Scientist: Which surface of the target does this binder cover?

Colleague: It covers an extended loop near the N terminus and the neighbouring helices of a helix-turn-helix transcriptional regulator from Coriobacteriia. The surface is largely hydrophobic, with an acidic patch.

Scientist: The target's sequence is: MATNETDSIFLIDSKEAAFVLGISSRTLANWRCKGRGPAYIRLGKKRSPVMYRLSDVQDWIVEHQVKASGDARR

The starting design, a 77-residue minibinder, is: SLSELYRRFLRELDRVYDSVPPSNRPLKEAIRKVAEFMRNLLEMLKAAGLEDDPEAQRRFERIQRRLLEQIRALNAQ

Colleague: All structures and binding effects here are computed, so experiments might disagree. We compare each mutant with the parent, the best design so far, and carry substitutions forward only when predicted binding improves.

Scientist: Imagine I63N, in binder helix 3, where isoleucine rests against target E16 and F19. How does affinity compare?

Colleague: Predicted affinity is far lower, with no reliable bound arrangement. A polar amide probably cannot replace the hydrophobic cover that isoleucine gives the target's ring.

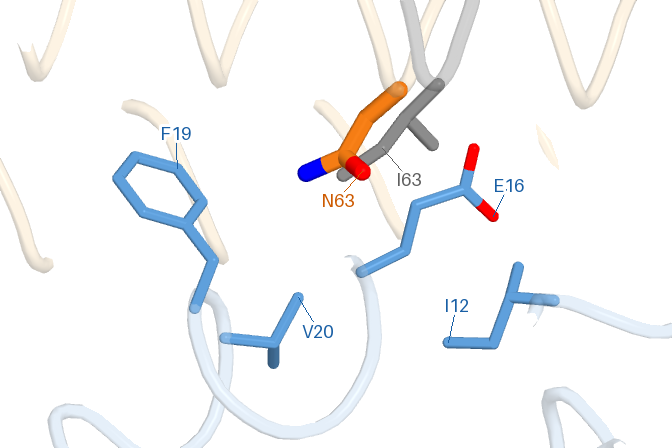
I63N near target I12, E16, F19 and V20, with the old side chain gray, the new one orange and target residues blue. Dashes in these pictures mark polar contacts in a single prediction; some don't hold up in repeat predictions, and the text doesn't count them.

Scientist: Give a verdict on F60Y/R66I. F60 grazes target F19, while R66 lies against target I12 and forms salt bridges with D13 and E16.

Colleague: Looser, by prediction. Y60 still grazes the ring, and I66 touches only target E16. Losing the salt bridges is the likely cost, though the substitutions aren't separated.

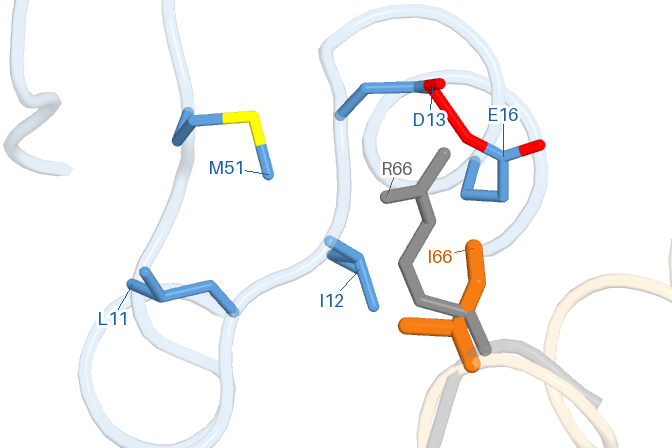
R66I beside target I12, D13 and E16.

Scientist: Binder R62 also pairs with target D13 and E16. With R62H alone, does binding stay the same?

Colleague: No, it is predicted to decrease. Histidine hydrogen-bonds to target E16, but both salt bridges disappear. A shorter, mostly neutral side chain seems less suited to this acidic patch.

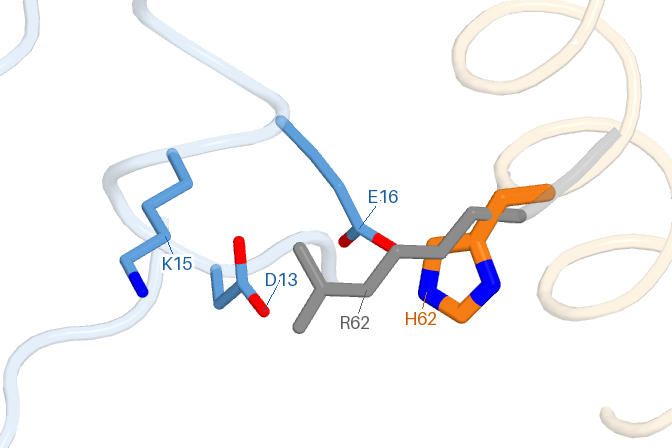
R62H with target D13, K15 and E16.

Scientist: Picture N40F/L41A in helix 2. N40 skims target Q58, and L41 sits against target V20. What happens to affinity?

Colleague: It is expected to be much lower. F40 only brushes target Q65, and A41 still meets V20. Binder F37 gains target V57, but binder R62 and R66 lose some packing. The pair may shift how the helices sit.

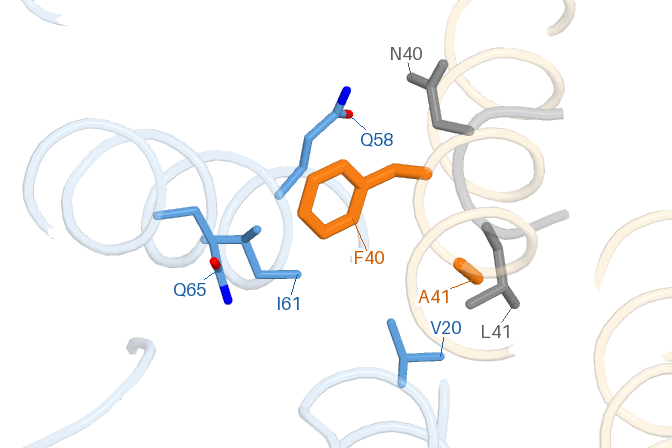
N40F/L41A near target V20, Q58, I61 and Q65.

Scientist: Tighter, looser or the same for I63R/R66Y? I63 covers target E16 and F19, and R66 bridges the acidic pair.

Colleague: Far looser in the prediction, which finds no convincing complex. Putting charge at a hydrophobic position and removing it from the salt bridges could both contribute.

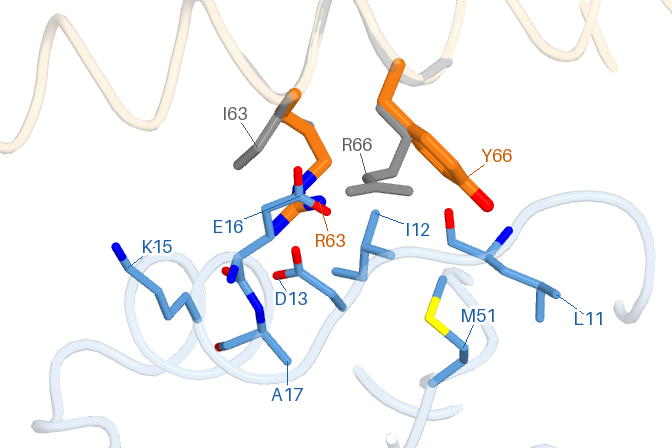
I63R/R66Y laid onto the parent's pose, near target I12, D13, K15 and E16.

Scientist: Does A30Y/L67I leave binding unchanged? A30 touches target T6 and F10, and L67 touches target F10 and L54.

Colleague: No, computed binding falls sharply, and the binder's placement becomes uncertain. Tyrosine may crowd the target loop, or isoleucine's branching may fit poorly.

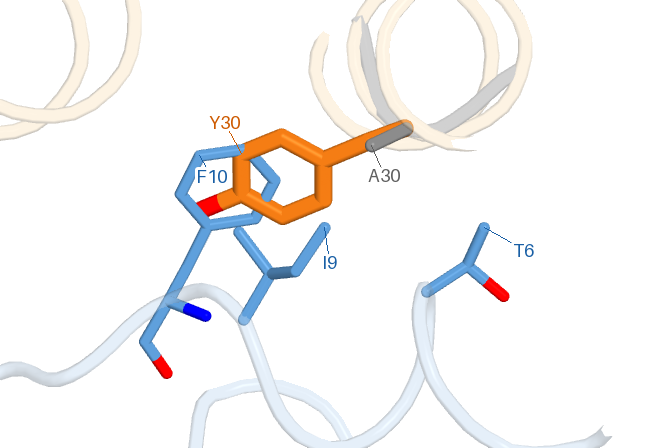
A30Y overlaid on the parent's pose, with target T6, I9 and F10.

Scientist: Suppose we have A30G/D53S. A30 meets target T6 and F10, while D53, in a binder loop, has no lasting target contact. How does affinity compare?

Colleague: It is predicted to be higher, so this becomes the parent. G30 hardly reaches target F10, binder L67 loses its contact with that ring, and S53 makes no steady contact. These contacts don't explain the gain, and neither substitution can take the credit alone.

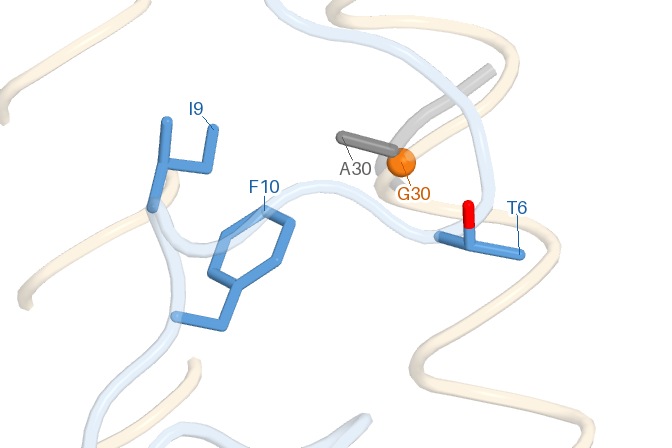
A30G beside target T6, I9 and F10.

Scientist: What is the verdict on I71M, where the helix 3 isoleucine leans on target F10?

Colleague: About the same predicted binding, so I71 stays. Methionine meets the same ring, and binder L67 regains contact with it. Either hydrophobic side chain appears adequate.

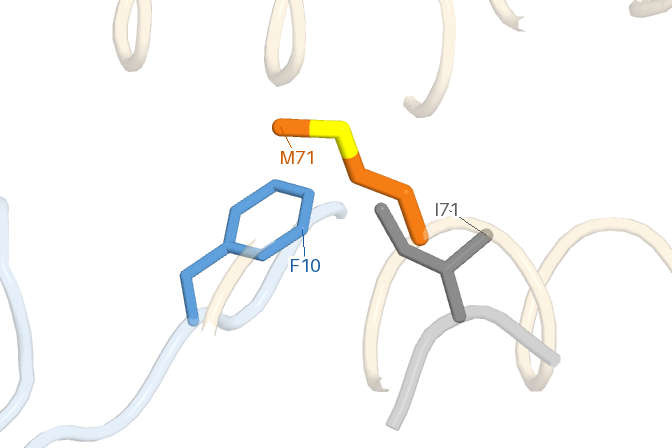
I71M next to target F10.

Scientist: Binder Q70 lies against target F10 and L11 and hydrogen-bonds to the L11 backbone. Does binding hold steady with Q70M?

Colleague: No, it is predicted to drop steeply, with no dependable pose. Methionine is similar in size but lacks the amide, which suggests that the backbone hydrogen bond matters.

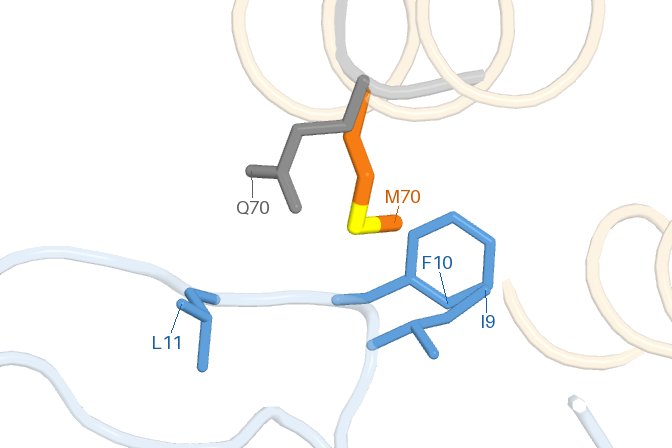
Q70M placed on the parent's pose, beside target I9, F10 and L11.

Scientist: Imagine L45F/L67F. These leucines touch target F19 and L54, respectively. Where does affinity go?

Colleague: Much lower, as modelled. F45 keeps target F19, and F67 adds target F10 and I12, yet binder R62, R66 and Q70 each lose some packing. The larger rings may displace their neighbours.

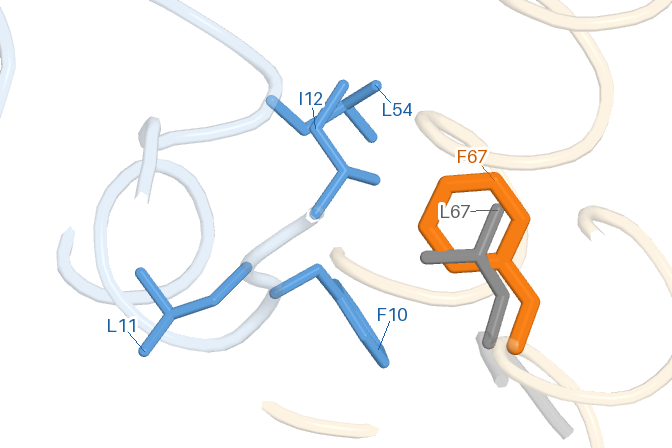
L67F among target F10, L11, I12 and L54.

Scientist: Your verdict on F37S/L45P? In helix 2, F37 spans target V20, L54 and Q58, and L45 meets target F19.

Colleague: Far looser by prediction, with no settled binding mode. Serine removes a broad hydrophobic surface and proline can disrupt a helix, so either could be responsible.

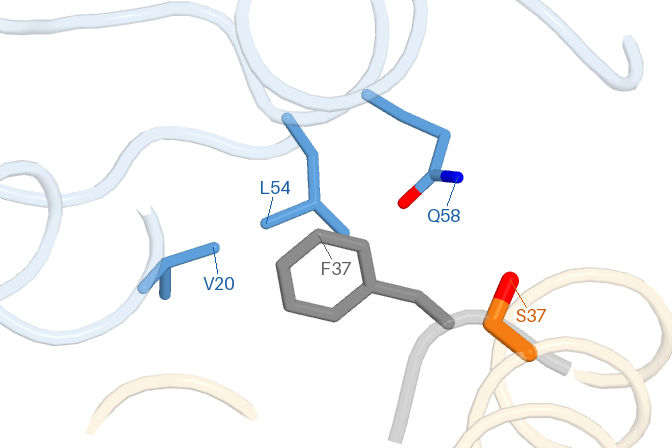
F37S superimposed on the parent's pose, with target V20, L54 and Q58.

Scientist: Binder M44 only brushes target V20. If M44R is the sole difference, is binding the same?

Colleague: No, it is predicted to increase, and R44 joins the parent. Arginine hydrogen-bonds to the backbone of target V20 and rests against I61. Its reach and polar tip probably turn a marginal contact into a useful one.

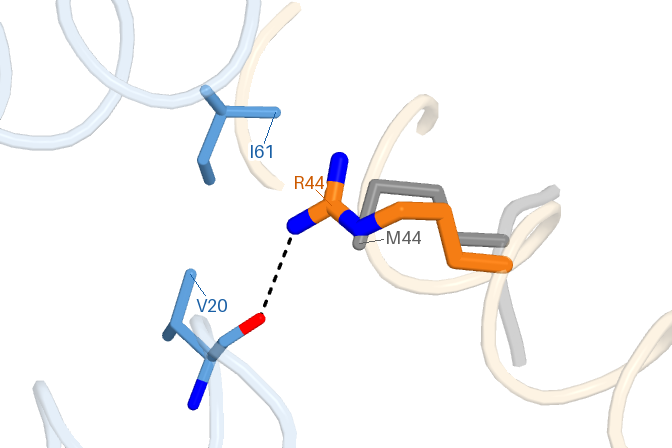
M44R with target V20 and I61.

Scientist: Consider V34L, where the helix 2 valine sits against target F10. How does affinity compare?

Colleague: Computed affinity is far lower. Leucine still touches that ring, but binder L74 loses contact with it. The fit may be too close for even one extra carbon.

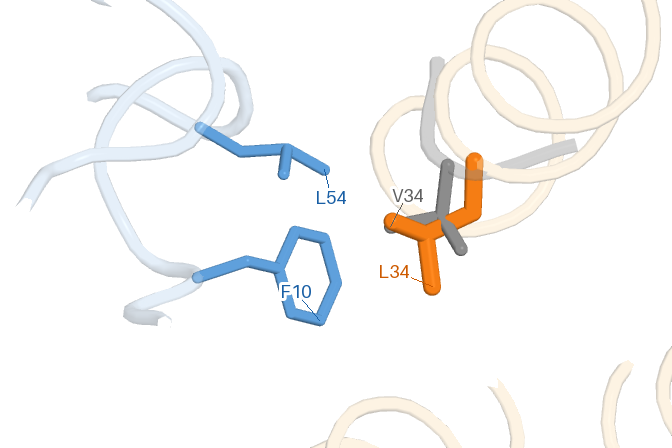
V34L near target F10 and L54.

Scientist: Tighter, looser or the same for S23G, at a binder loop position without steady target contact?

Colleague: Roughly the same in the prediction, so S23 stays. Glycine doesn't engage the target either, which probably explains the indifference.

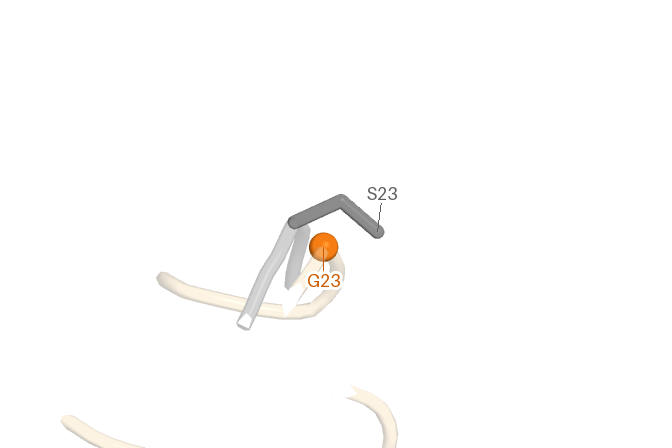
S23G, with no target residue close enough to draw.

Scientist: Does R59P/L67M leave binding as it is? R59 lies on target F19, and L67 on target L54.

Colleague: Yes, approximately, as modelled, and the parent stands. P59 keeps target F19, M67 reaches target F10 as well as L54, and binder R66 loses packing against target D13. Flexible methionine may adapt to the space, and proline may be tolerated this early in helix 3, though opposing effects could cancel.

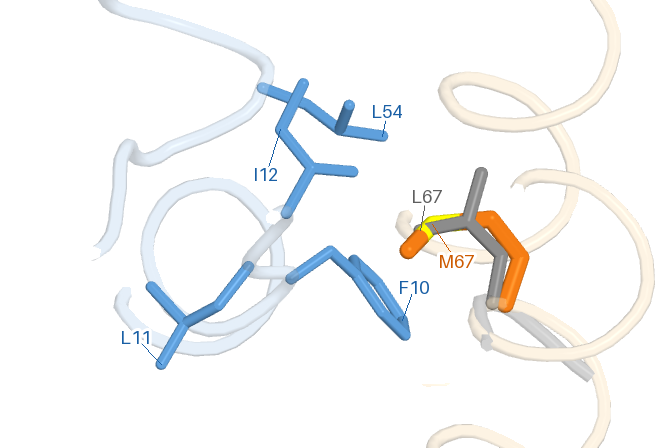
L67M among target F10, L11, I12 and L54.

Scientist: Picture A56W, where alanine touches target F19 near the start of helix 3. What happens to affinity?

Colleague: It is predicted to be far lower, and no trustworthy pose emerges. Tryptophan probably cannot fit where a methyl group meets the ring.

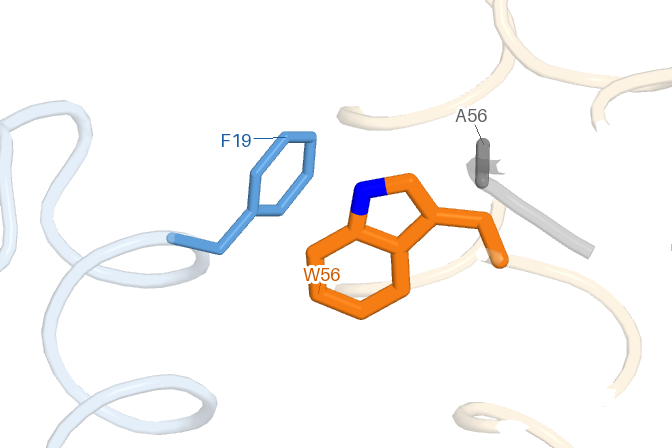
A56W beside target F19.

Scientist: Give a verdict on E29H/V34K. In this parent, E29 contacts target T6, and V34 contacts target F10.

Colleague: Much looser by prediction, without a well-defined complex. Lysine brings length and charge where even leucine fares badly, making it a plausible cause, but histidine may contribute.

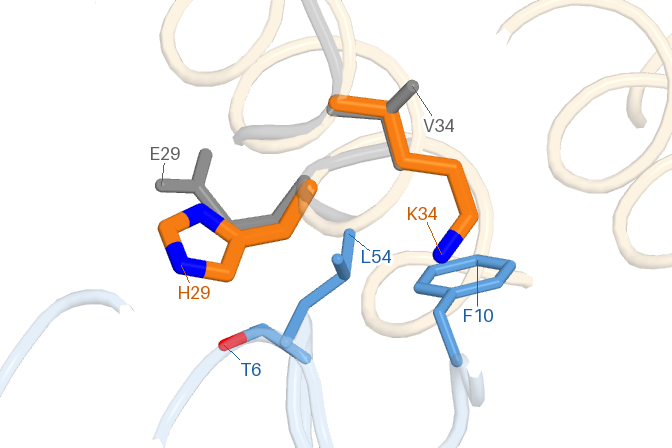
E29H/V34K laid onto the parent's pose, near target T6, F10 and L54.

Scientist: With N40D/L74Q, does binding remain the same? N40 skims target Q58, and L74 rests on target I9 and F10.

Colleague: No, predicted binding increases, and both are carried forward. D40 still skims target Q58, while Q74 hydrogen-bonds to target S8 and the I9 backbone. The backbones of binder P26 and L27 also gain hydrogen bonds to target S8, though binder K33 loses target D7. This polar network may secure the target loop, but neither substitution is seen alone.

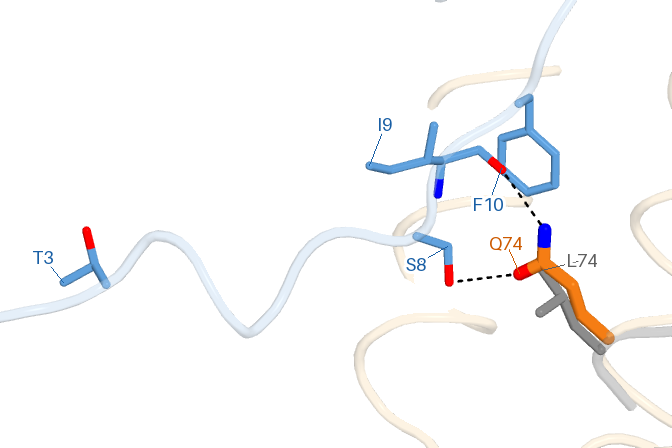
L74Q with target T3, S8, I9 and F10.

Scientist: Imagine R59W/Q70F. R59 touches target F19, while Q70 contacts target F10 and L11 and bonds to the latter's backbone. How does affinity compare?

Colleague: It is expected to be far lower, with no reliable placement. Phenylalanine, like methionine, cannot supply the glutamine's hydrogen bond, and tryptophan may add crowding.

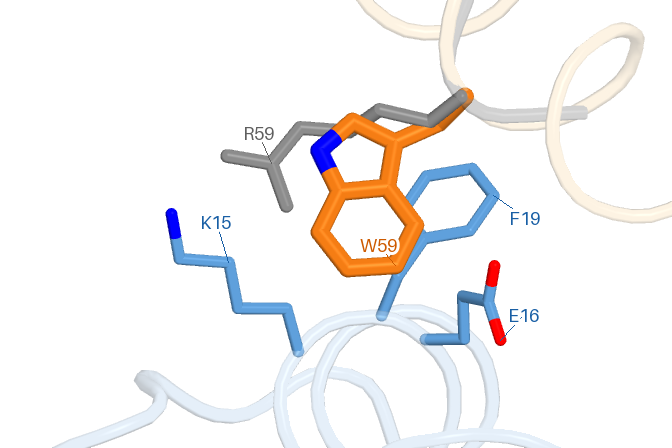
R59W overlaid on the parent's pose, near target K15, E16 and F19.

Scientist: Which design is best overall?

Colleague: The one carrying A30G/N40D/M44R/D53S/L74Q, predicted to bind far better than the start. Its sequence is: SLSELYRRFLRELDRVYDSVPPSNRPLKEGIRKVAEFMRDLLERLKAAGLEDSPEAQRRFERIQRRLLEQIRAQNAQ

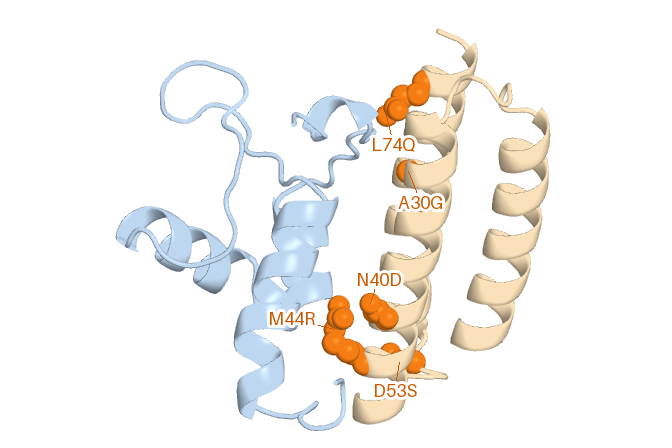
The whole final complex, with the target pale blue, the binder pale orange and side chains that differ from the start as orange spheres.

Scientist: So what does this target want from a binder?

Colleague: The predictions favor a closely fitted hydrophobic centre. Binder V34 and I71 meet target F10, binder F37, L41 and L67 cover target V20 and L54, and binder L45, A56 and I63 surround target F19. Position 34 favors compact valine, 56 a small residue and 63 a hydrophobic one. Methionine is tolerated at 71 and, alongside R59P, at 67.

Around that centre, they favor polar groups with specific partners: arginines at binder 62 and 66 for target D13 and E16, arginine at 44 for the target's V20 backbone, and glutamine at 70 for its L11 backbone. Glutamine at 74, facing target S8 and I9, and glycine at 30 are also favored, each as part of a paired change.

The predictions argue against adding bulk beside target F10 or F19, putting polar groups in the hydrophobic centre, and giving up the salt bridges or the hydrogen bond to the target's L11 backbone.